The target is a uracil DNA glycosylase superfamily protein from Rhodobacterales; the sequence shown may be one domain of it.

Target: MSDLETQLADIIGRPSTQRPFVCQGHPSSCDIWIVGYNAATTGGDWWRFWSTDKGFDLVSWRRDYDAERAARGKGPSATRRRIDRIKKQVPHVLETNIFATPSTEMANMPKSRTDTFDFLLATCKPRVIVAHGIPAAKHLASWNAGRLITCPHLSRAGYLVVDNVIEKLQTN

Starting minibinder: DFDLPFDDDEDIDDPAVLRRFLRRAFREYRRRNGGATPREAARAIARYLYGALADEPTPLEREMARELEAVFRRIERE

The two are predicted to dock like this:
Amino acid sequence: MSDLETQLADIIGRPSTQRPFVCQGHPSSCDIWIVGYNAATTGGDWWRFWSTDKGFDLVSWRRDYDAERAARGKGPSATRRRIDRIKKQVPHVLETNIFATPSTEMANMPKSRTDTFDFLLATCKPRVIVAHGIPAAKHLASWNAGRLITCPHLSRAGYLVVDNVIEKLQTN
Amino acid sequence: DFDLPFDDDEDIDDPAVLRRFLRRAFREYRRRNGGATPREAARAIARYLYGALADEPTPLEREMARELEAVFRRIERE
Repeated sequence: MSDLETQLADIIGRPSTQRPFVCQGHPSSCDIWIVGYNAATTGGDWWRFWSTDKGFDLVSWRRDYDAERAARGKGPSATRRRIDRIKKQVPHVLETNIFATPSTEMANMPKSRTDTFDFLLATCKPRVIVAHGIPAAKHLASWNAGRLITCPHLSRAGYLVVDNVIEKLQTN
Repeated sequence: DFDLPFDDDEDIDDPAVLRRFLRRAFREYRRRNGGATPREAARAIARYLYGALADEPTPLEREMARELEAVFRRIERE
């Protein structure tokens, strides 16, 4: 874990406004990843939720997310609600994106724009990946170290689609 | 691949939201694709909303393509 922390800091910096992932605890303990194309928000320093001993504090991150949405008069996004539905049915889920940089900055992405994701994948080795949306699914098309489940981007995936993904996750 | 922006603050499970999205998607698909038939649009939009990145349509995708074709034929008659 200290090796992951050091190497991640070398890739994204510390402090960092990138969102390499969110999960409860250590990323290597999460067998199931939900992978989109790029992060939707630029919440402040990602490292403020991280501790060497406990990993990532998802509860505090979610509280911050909810407060930020509420300050804009909004509830959880459609994407967040679909992710929440999956997480109610399967444990130890890590959320990440092919690009750790928010979508508003995509035009300025460096040529090695998947370095963070590729590092995390090689290091943590999840058993199952749910790739939602075509760009994420295409990036992972050649990944064969585990089970790939693909679906439409969760922002536009109805609960019928999400429940199909859950069923696939539960039948391994 | 057909792609149409969707507001992540709306909910596609809301019937009114879905109906508005489907009308917009059908009209935009036909504009981009030379006035494609309701069946062609339905297959593309069903893939977009219900499909996976796989060569073969899933059973869910096939079922939804049939439902969407009926919807688009109704819209076309308006």

Structures and outcomes alike were computed: the binding labels express how good each interface was predicted to be, and no experiment stands behind them.

## Design 1: D13→F

D13 sat at the end of the binder's long N-terminal loop. In the starting model, which was the first working design, it formed a salt bridge with the target's R82, lay against G158 and Y159, and hydrogen-bonded to the backbone of Y159. The replacement put a large aromatic ring in place of this small acid.

Predicted binding was greatly reduced, and the working design stayed as it was. The model no longer settled on a trustworthy interface, so there are no new contacts to read. A likely reason is that phenylalanine's side chain can neither pair with R82 nor make the hydrogen bond to Y159.

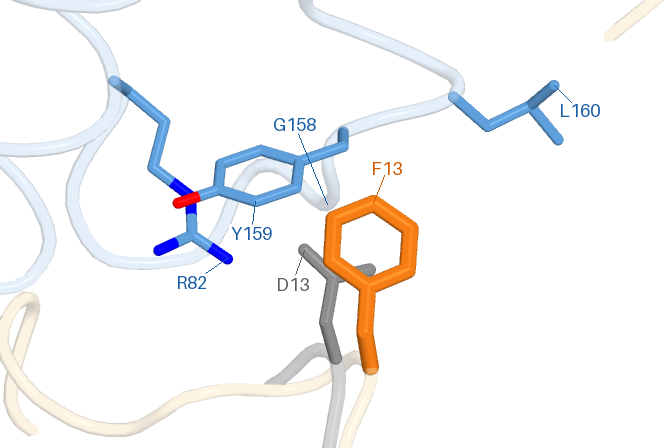
D13→F laid onto the earlier design's pose, with the target's R82, G158, Y159 and L160; the old side chain is gray, the new one orange and the target's residues blue. Here and below, any dashes link polar atoms that lie close in one sampled model; some don't hold up in repeat predictions, and the text doesn't count them.

## Design 2: Y50→E and L60→F

Two replacements were made together. Y50, in the binder's helix 2, packed against the target's V161. L60, in helix 3, packed against L160 and V161. One edit brought a negative charge to this greasy patch; the other exchanged a branched aliphatic side chain for a flat aromatic one.

The pair was predicted to weaken binding by a wide margin and was not kept. Again the model gave no dependable placement. A charged glutamate has little to offer V161, which may be part of the reason, but the two edits were never separated, so the loss cannot be assigned to either.

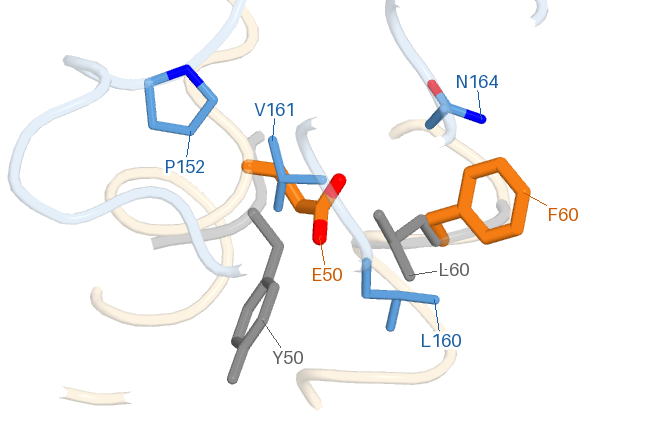
Y50→E and L60→F laid onto the earlier design's pose, with the target's P152, L160, V161 and N164.

## Design 3: D13→E

This design returned to D13, with its salt bridge to the target's R82 and its contacts with G158 and Y159. Glutamate keeps the negative charge and adds one carbon of length.

The replacement was predicted to strengthen binding, and it became part of the working design. E13 still lay against G158 and Y159 and still hydrogen-bonded to the backbone of Y159. The salt bridge with R82, however, was absent from the new model. The listed contacts therefore do not explain the gain; they show only that the Y159 interaction tolerated the longer acid.

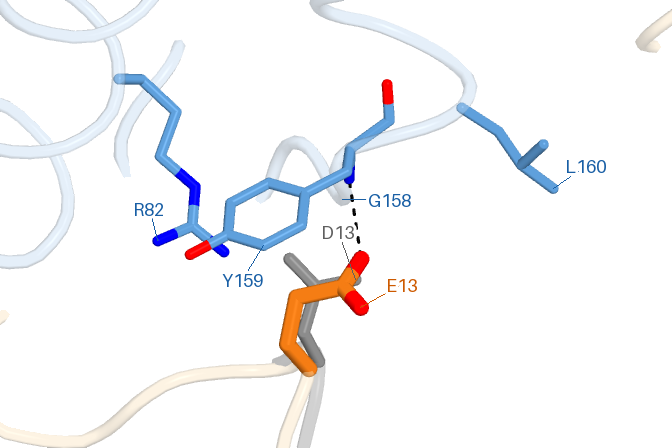
D13→E, with the target's R82, G158, Y159 and L160.

## Design 4: F6→D

F6 lay in the N-terminal loop, its ring against the target's S155 and R156. The replacement swapped that broad hydrophobic surface for a short, charged side chain.

Predicted binding was reduced, though not drastically, and F6 was retained. D6 hydrogen-bonded to S155. Elsewhere, the backbone of P5 gained a hydrogen bond to R156 and the binder's F21 came to rest on R156, while D8 lost its packing on S155. Despite the opposite charges, no salt bridge between D6 and R156 appeared. The probable cost was the lost packing surface, which the new polar contacts did not make up for.

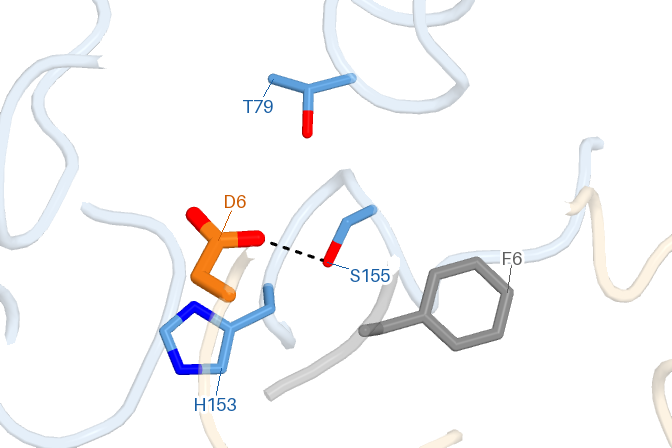
F6→D, with the old binder laid onto the new pose and the target's T79, H153 and S155.

## Design 5: F6→M and A52→E

F6 was changed again, this time to a flexible hydrophobic residue, and A52 was changed in the same design. A52 sat in the loop after helix 2, where its backbone hydrogen-bonded to the target's T150. Its small side chain was replaced by a longer, acidic one.

Together the two were predicted to strengthen binding, and both were carried forward. M6 kept the packing on R156 but not that on S155. E52 hydrogen-bonded to N164 and formed a salt bridge with K168. Its neighbor L53 now packed on T150 and made a backbone hydrogen bond to it. The new charge pairing with K168 is a plausible contributor, but the edits arrived together and neither can claim the gain.

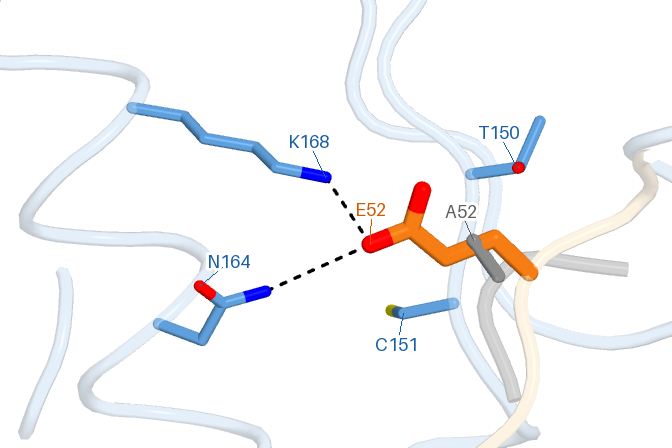
A52→E, with the target's T150, C151, N164 and K168.

## Design 6: E13→R

By now position 13 held glutamate, which packed on the target's Y159 and hydrogen-bonded to its backbone. The replacement reversed the charge while keeping a long, polar side chain.

Predicted binding fell sharply, and E13 stayed. No reliable interface was modelled for the variant. Arginine can form hydrogen bonds too, so polarity alone was not enough here. The likely difficulty is charge: the target's R81 and R82 lie close by, and another positive side chain would be repelled by them.

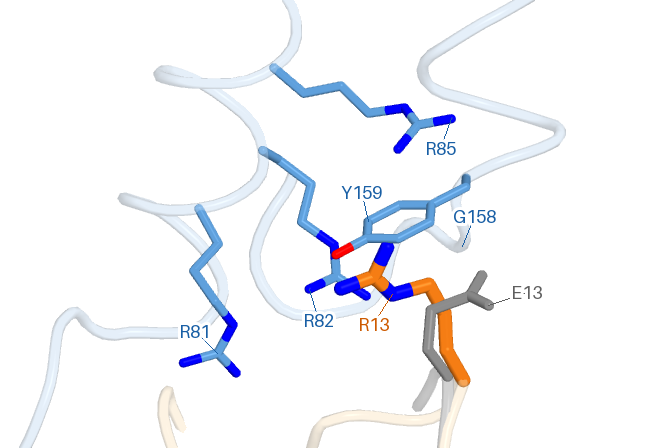
E13→R laid onto the earlier design's pose, with the target's R81, R82, R85, G158 and Y159.

## Design 7: D8→Y and Y48→D

D8, in the N-terminal loop, was one of the binder's most connected residues. Its side chain hydrogen-bonded to S77 and T79 of the target, including T79's backbone, its own backbone was bonded to that of A78, and it packed on S77. Y48, in helix 2, packed on R156 and hydrogen-bonded to it through both side chain and backbone. The design put an aromatic residue at 8 and an acid at 48.

The pair was predicted to weaken binding severely, and the working design was left alone. The model found no convincing pose. Tyrosine is much bulkier than aspartate and lacks its charge, so it may not have fitted D8's place, but this design alone cannot divide the loss between the two positions.

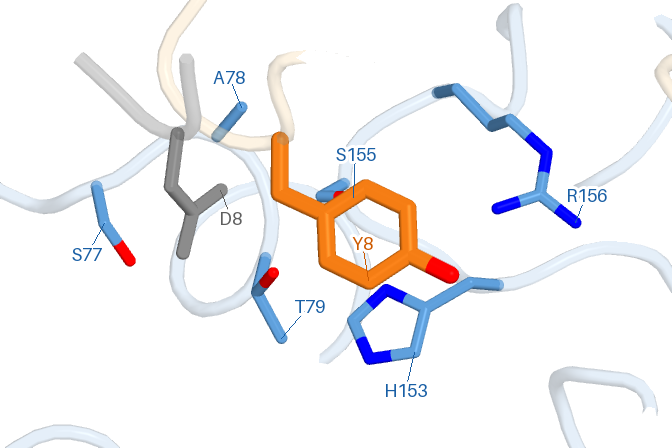
D8→Y laid onto the earlier design's pose, with the target's S77, A78, T79, H153, S155 and R156.

## Design 8: L53→P

L53 followed E52 in the loop after helix 2. Its side chain packed on the target's A137, K138 and T150, and its backbone hydrogen-bonded to T150. Proline is also hydrophobic, but it is smaller and has a constrained backbone.

Predicted binding was much reduced, and L53 was kept. P53 still touched A137 and T150, but the packing on K138 and the backbone hydrogen bond were gone. I12 gained contact with G158 and E52 with T150, without rescuing the prediction. Losing the bond to T150, together with some hydrophobic surface, is the likeliest reason.

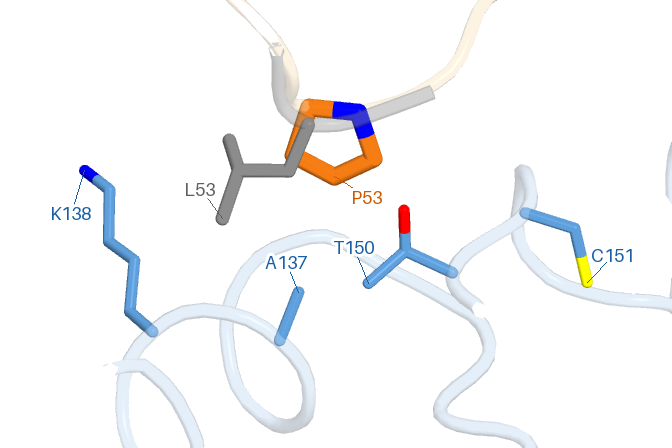
L53→P, with the target's A137, K138, T150 and C151.

## Design 9: I12→Q

I12, in the N-terminal loop beside E13, made only marginal contact with the target's R82, R156, A157 and G158. The replacement was a polar, uncharged side chain of roughly similar size.

For a residue with so light a touch, the effect was large: the design was predicted to bind far more weakly, and I12 remained. The whole pose shifted. The backbone of Q12 hydrogen-bonded to R156, P5 moved onto the target's Y37 and M106, and M6 made a backbone hydrogen bond to N38. In exchange, M6 left R156, and D8 lost its hydrogen bonds to the backbones of A78 and T79. Isoleucine's hydrophobic character may help hold the loop in place, though its few contacts do not prove it.

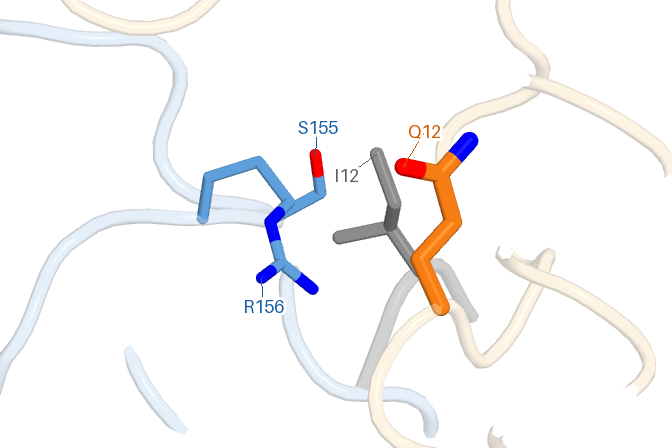
I12→Q, with the old binder laid onto the new pose and the target's S155 and R156.

## Design 10: E52→K

E52 hydrogen-bonded to the target's N164 and formed a salt bridge with K168. Lysine reversed its charge.

Predicted binding dropped steeply, and the glutamate was retained. The variant had no pose the model could support. The inference is simple: lysine would face K168 with a like charge, probably turning an attraction into a repulsion.

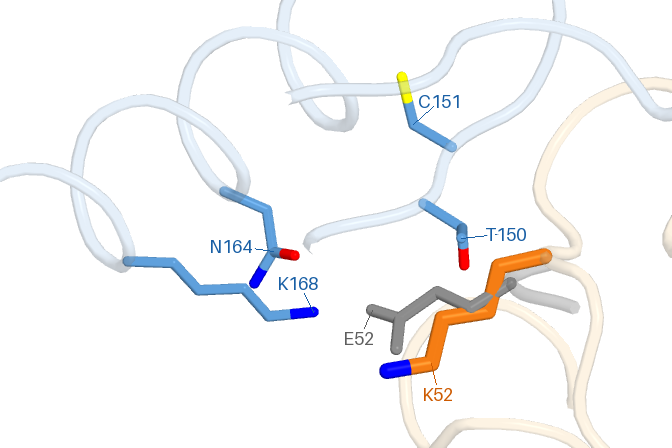
E52→K, with the target's T150, C151, N164 and K168.

## Design 11: Y50→F

Y50 packed on the target's V161 from helix 2. Phenylalanine keeps the aromatic ring and removes only the hydroxyl group.

The change was predicted to weaken binding, by less than the steepest losses, and Y50 stayed. F50 packed on V161 just as the tyrosine had. The contacts do not account for the drop; the missing hydroxyl is the only chemical difference at this position, but no hydrogen bond to the target had been modelled for it.

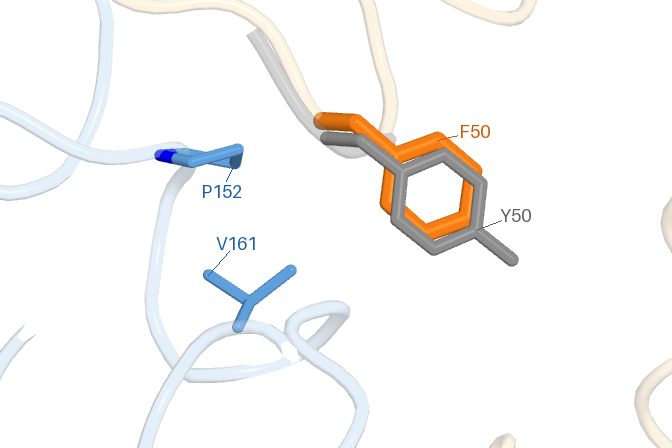
Y50→F, with the target's P152 and V161.

## Design 12: L18→Q

L18 was in helix 1 and had no lasting contact with the target. The replacement exchanged a hydrophobic side chain for a polar, uncharged one.

Binding was predicted to improve, and Q18 joined the working design. The new residue did not reach the target either. The one difference seen at the interface was that E13 again packed on G158 as well as Y159. That is a small change, and it does not clearly explain the gain.

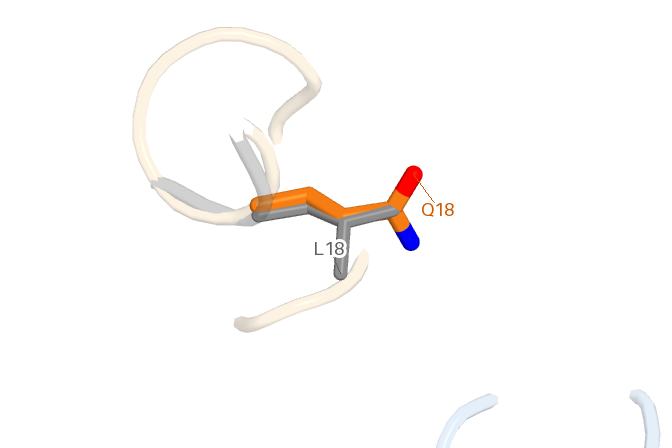
L18→Q, at a position with no target residue close enough to be drawn.

## Design 13: E13→L and Y48→E

E13 packed on the target's G158 and Y159 and hydrogen-bonded to the backbone of Y159. Y48 packed on R156 and made a backbone hydrogen bond to it. The design removed the charge at 13 and introduced one at 48.

The combination was predicted to weaken binding heavily, and neither edit was adopted. No firm interface emerged. Leucine cannot supply E13's side-chain hydrogen bond, which probably hurt, but the change at Y48 leaves its share unknown.

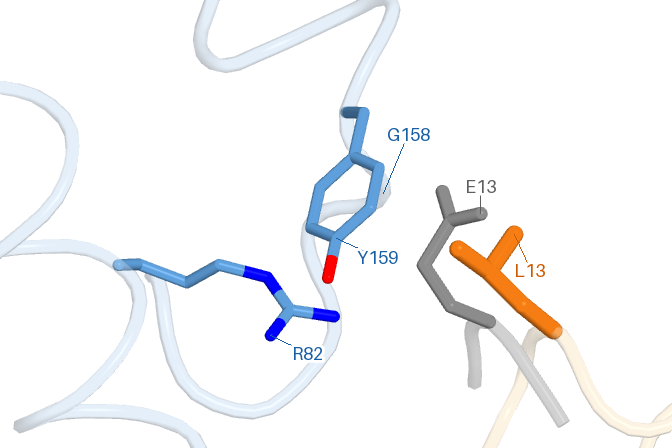
E13→L laid onto the earlier design's pose, with the target's R82, G158 and Y159.

## Design 14: I12→R

I12 still only grazed R82, R156, A157 and G158 of the target. This time the replacement was long and positively charged.

Predicted binding was again greatly reduced, and isoleucine was kept. The model offered no pose worth trusting. Like glutamine, arginine gives up the hydrophobic character of this position, and that shared loss is the reason most consistent with both results.

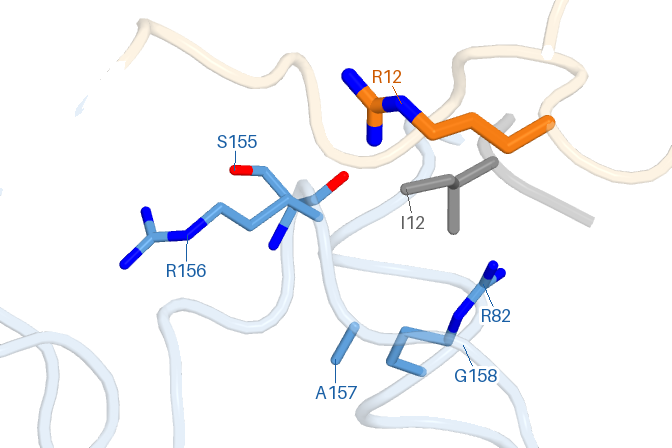
I12→R laid onto the earlier design's pose, with the target's R82, S155, R156, A157 and G158.

## Design 15: D11→R

D11, in the N-terminal loop, formed salt bridges with the target's R81 and R82 and packed on R81. Arginine reversed the charge and lengthened the side chain.

The variant was predicted to bind much more weakly, and D11 was retained. The binder took up a different pose, in which the side chain of R11 hydrogen-bonded to both the side chain and the backbone of the target's N38 and packed on S155, while R11's own backbone bonded to that of A78. These contacts did not compensate. Repulsion from R81 and R82 probably disfavored the original arrangement.

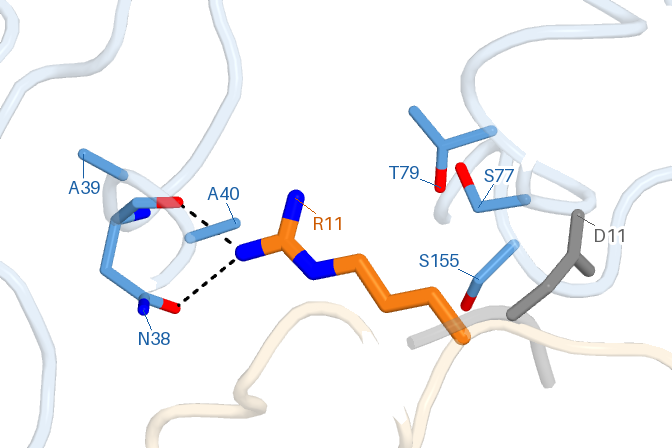
D11→R, with the old binder laid onto the new pose and the target's N38, A39, A40, S77, T79 and S155.

## Design 16: Y48→E

Here the helix 2 replacement was tested by itself. Y48 packed on the target's R156, and its backbone hydrogen-bonded to the same residue. Glutamate offered R156 an opposite charge in place of an aromatic ring.

Predicted binding was far lower, and Y48 stayed. The expected attraction did appear: E48 formed a salt bridge with R156, and so did D3. But the tyrosine's packing and the backbone hydrogen bond were missing, and their loss probably outweighed the charge pairing. The result also shows that this edit alone was enough for a large drop, so the earlier pairing with E13→L says little about leucine at 13.

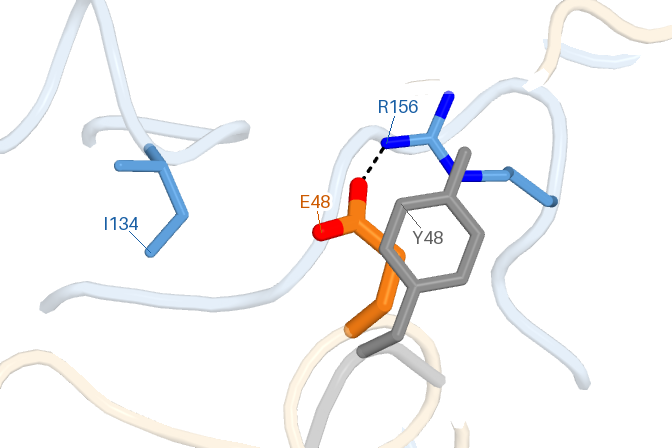
Y48→E, with the target's I134 and R156.

## Design 17: D11→E

D11 again faced R81 and R82 of the target with its salt bridges. Glutamate preserves the charge and is one carbon longer, the same exchange made earlier at position 13.

This time the longer acid was predicted to weaken binding greatly, and the aspartate was kept. The model was not sure of any interface. Since the charge was unchanged, the extra length is the likely problem: a negative charge seems necessary at 11 but not sufficient.

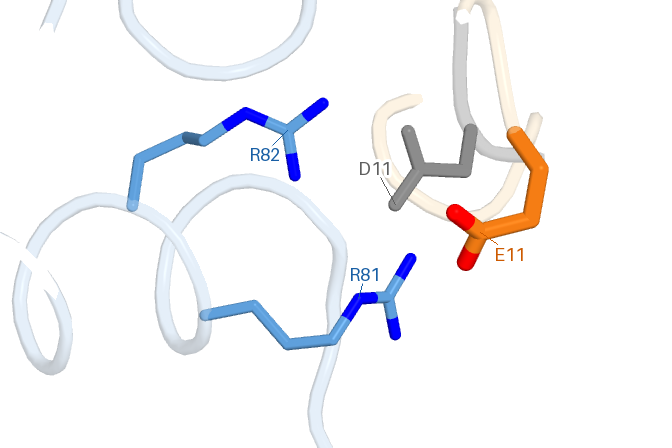
D11→E laid onto the earlier design's pose, with the target's R81 and R82.

## Design 18: D8→R and E13→V

D8 retained its hydrogen bonds to T79 and to the backbone of A78, and its packing on S77. E13 still rested on the target's G158 and Y159 and hydrogen-bonded to the backbone of Y159. One edit replaced an acid with a long base, the other with a small hydrophobic residue.

Together they were predicted to weaken binding severely, and the working design did not change. No credible pose was found. Valine's side chain cannot make E13's hydrogen bond, a probable part of the loss, but the contribution of arginine at 8 remains unresolved.

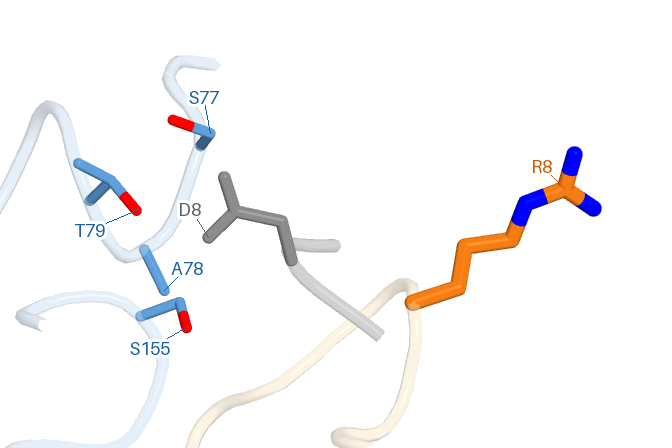
D8→R laid onto the earlier design's pose, with the target's S77, A78, T79 and S155.

## The best design

The best design overall was the one reached with L18→Q. It differs from the start by F6→M, D13→E, L18→Q and A52→E, and its predicted binding is greatly improved over the starting design.

Final sequence: DFDLPMDDDEDIEDPAVQRRFLRRAFREYRRRNGGATPREAARAIARYLYGELADEPTPLEREMARELEAVFRRIERE

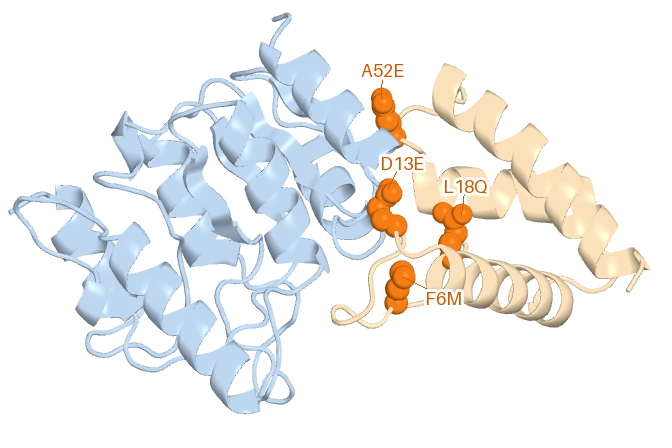
The whole final complex, with the target in pale blue, the binder in pale orange, and the side chains that differ from the start as orange spheres.

## What this target wants from a binder

The predictions favor an acidic N-terminal loop against the target's basic surface. At 11, aspartate was preferred over both arginine and the longer glutamate, so size matters as well as charge. At 13, glutamate did best; phenylalanine and arginine were each poor alone, while leucine and valine were tested only beside other edits. D8 is well connected in the model, but its replacements also came in pairs, so its importance is likely rather than shown. D1 and D9 form salt bridges with K138, and with R69 and K74, but were never varied.

Between these acids, position 12 favors a hydrophobic residue, despite its slight contact. Position 6 also seems to want hydrophobic surface over R156: aspartate was worse than phenylalanine, and methionine was accepted alongside A52→E.

In helix 2, tyrosine is favored at 48, where a salt bridge to R156 was no substitute, and at 50, where even phenylalanine lost ground. In the following loop, an acid at 52 suits N164 and K168, whereas lysine does not, and leucine at 53 serves better than proline. L60 packs on L160, but its only replacement was paired with another.

The main things to avoid are positive charge facing the target's arginines and lysines, and the assumption that similar residues are interchangeable: aspartate to glutamate was predicted to help at 13 and to harm at 11. L18→Q is a reminder that a position away from the interface can also matter, for reasons the contacts do not reveal.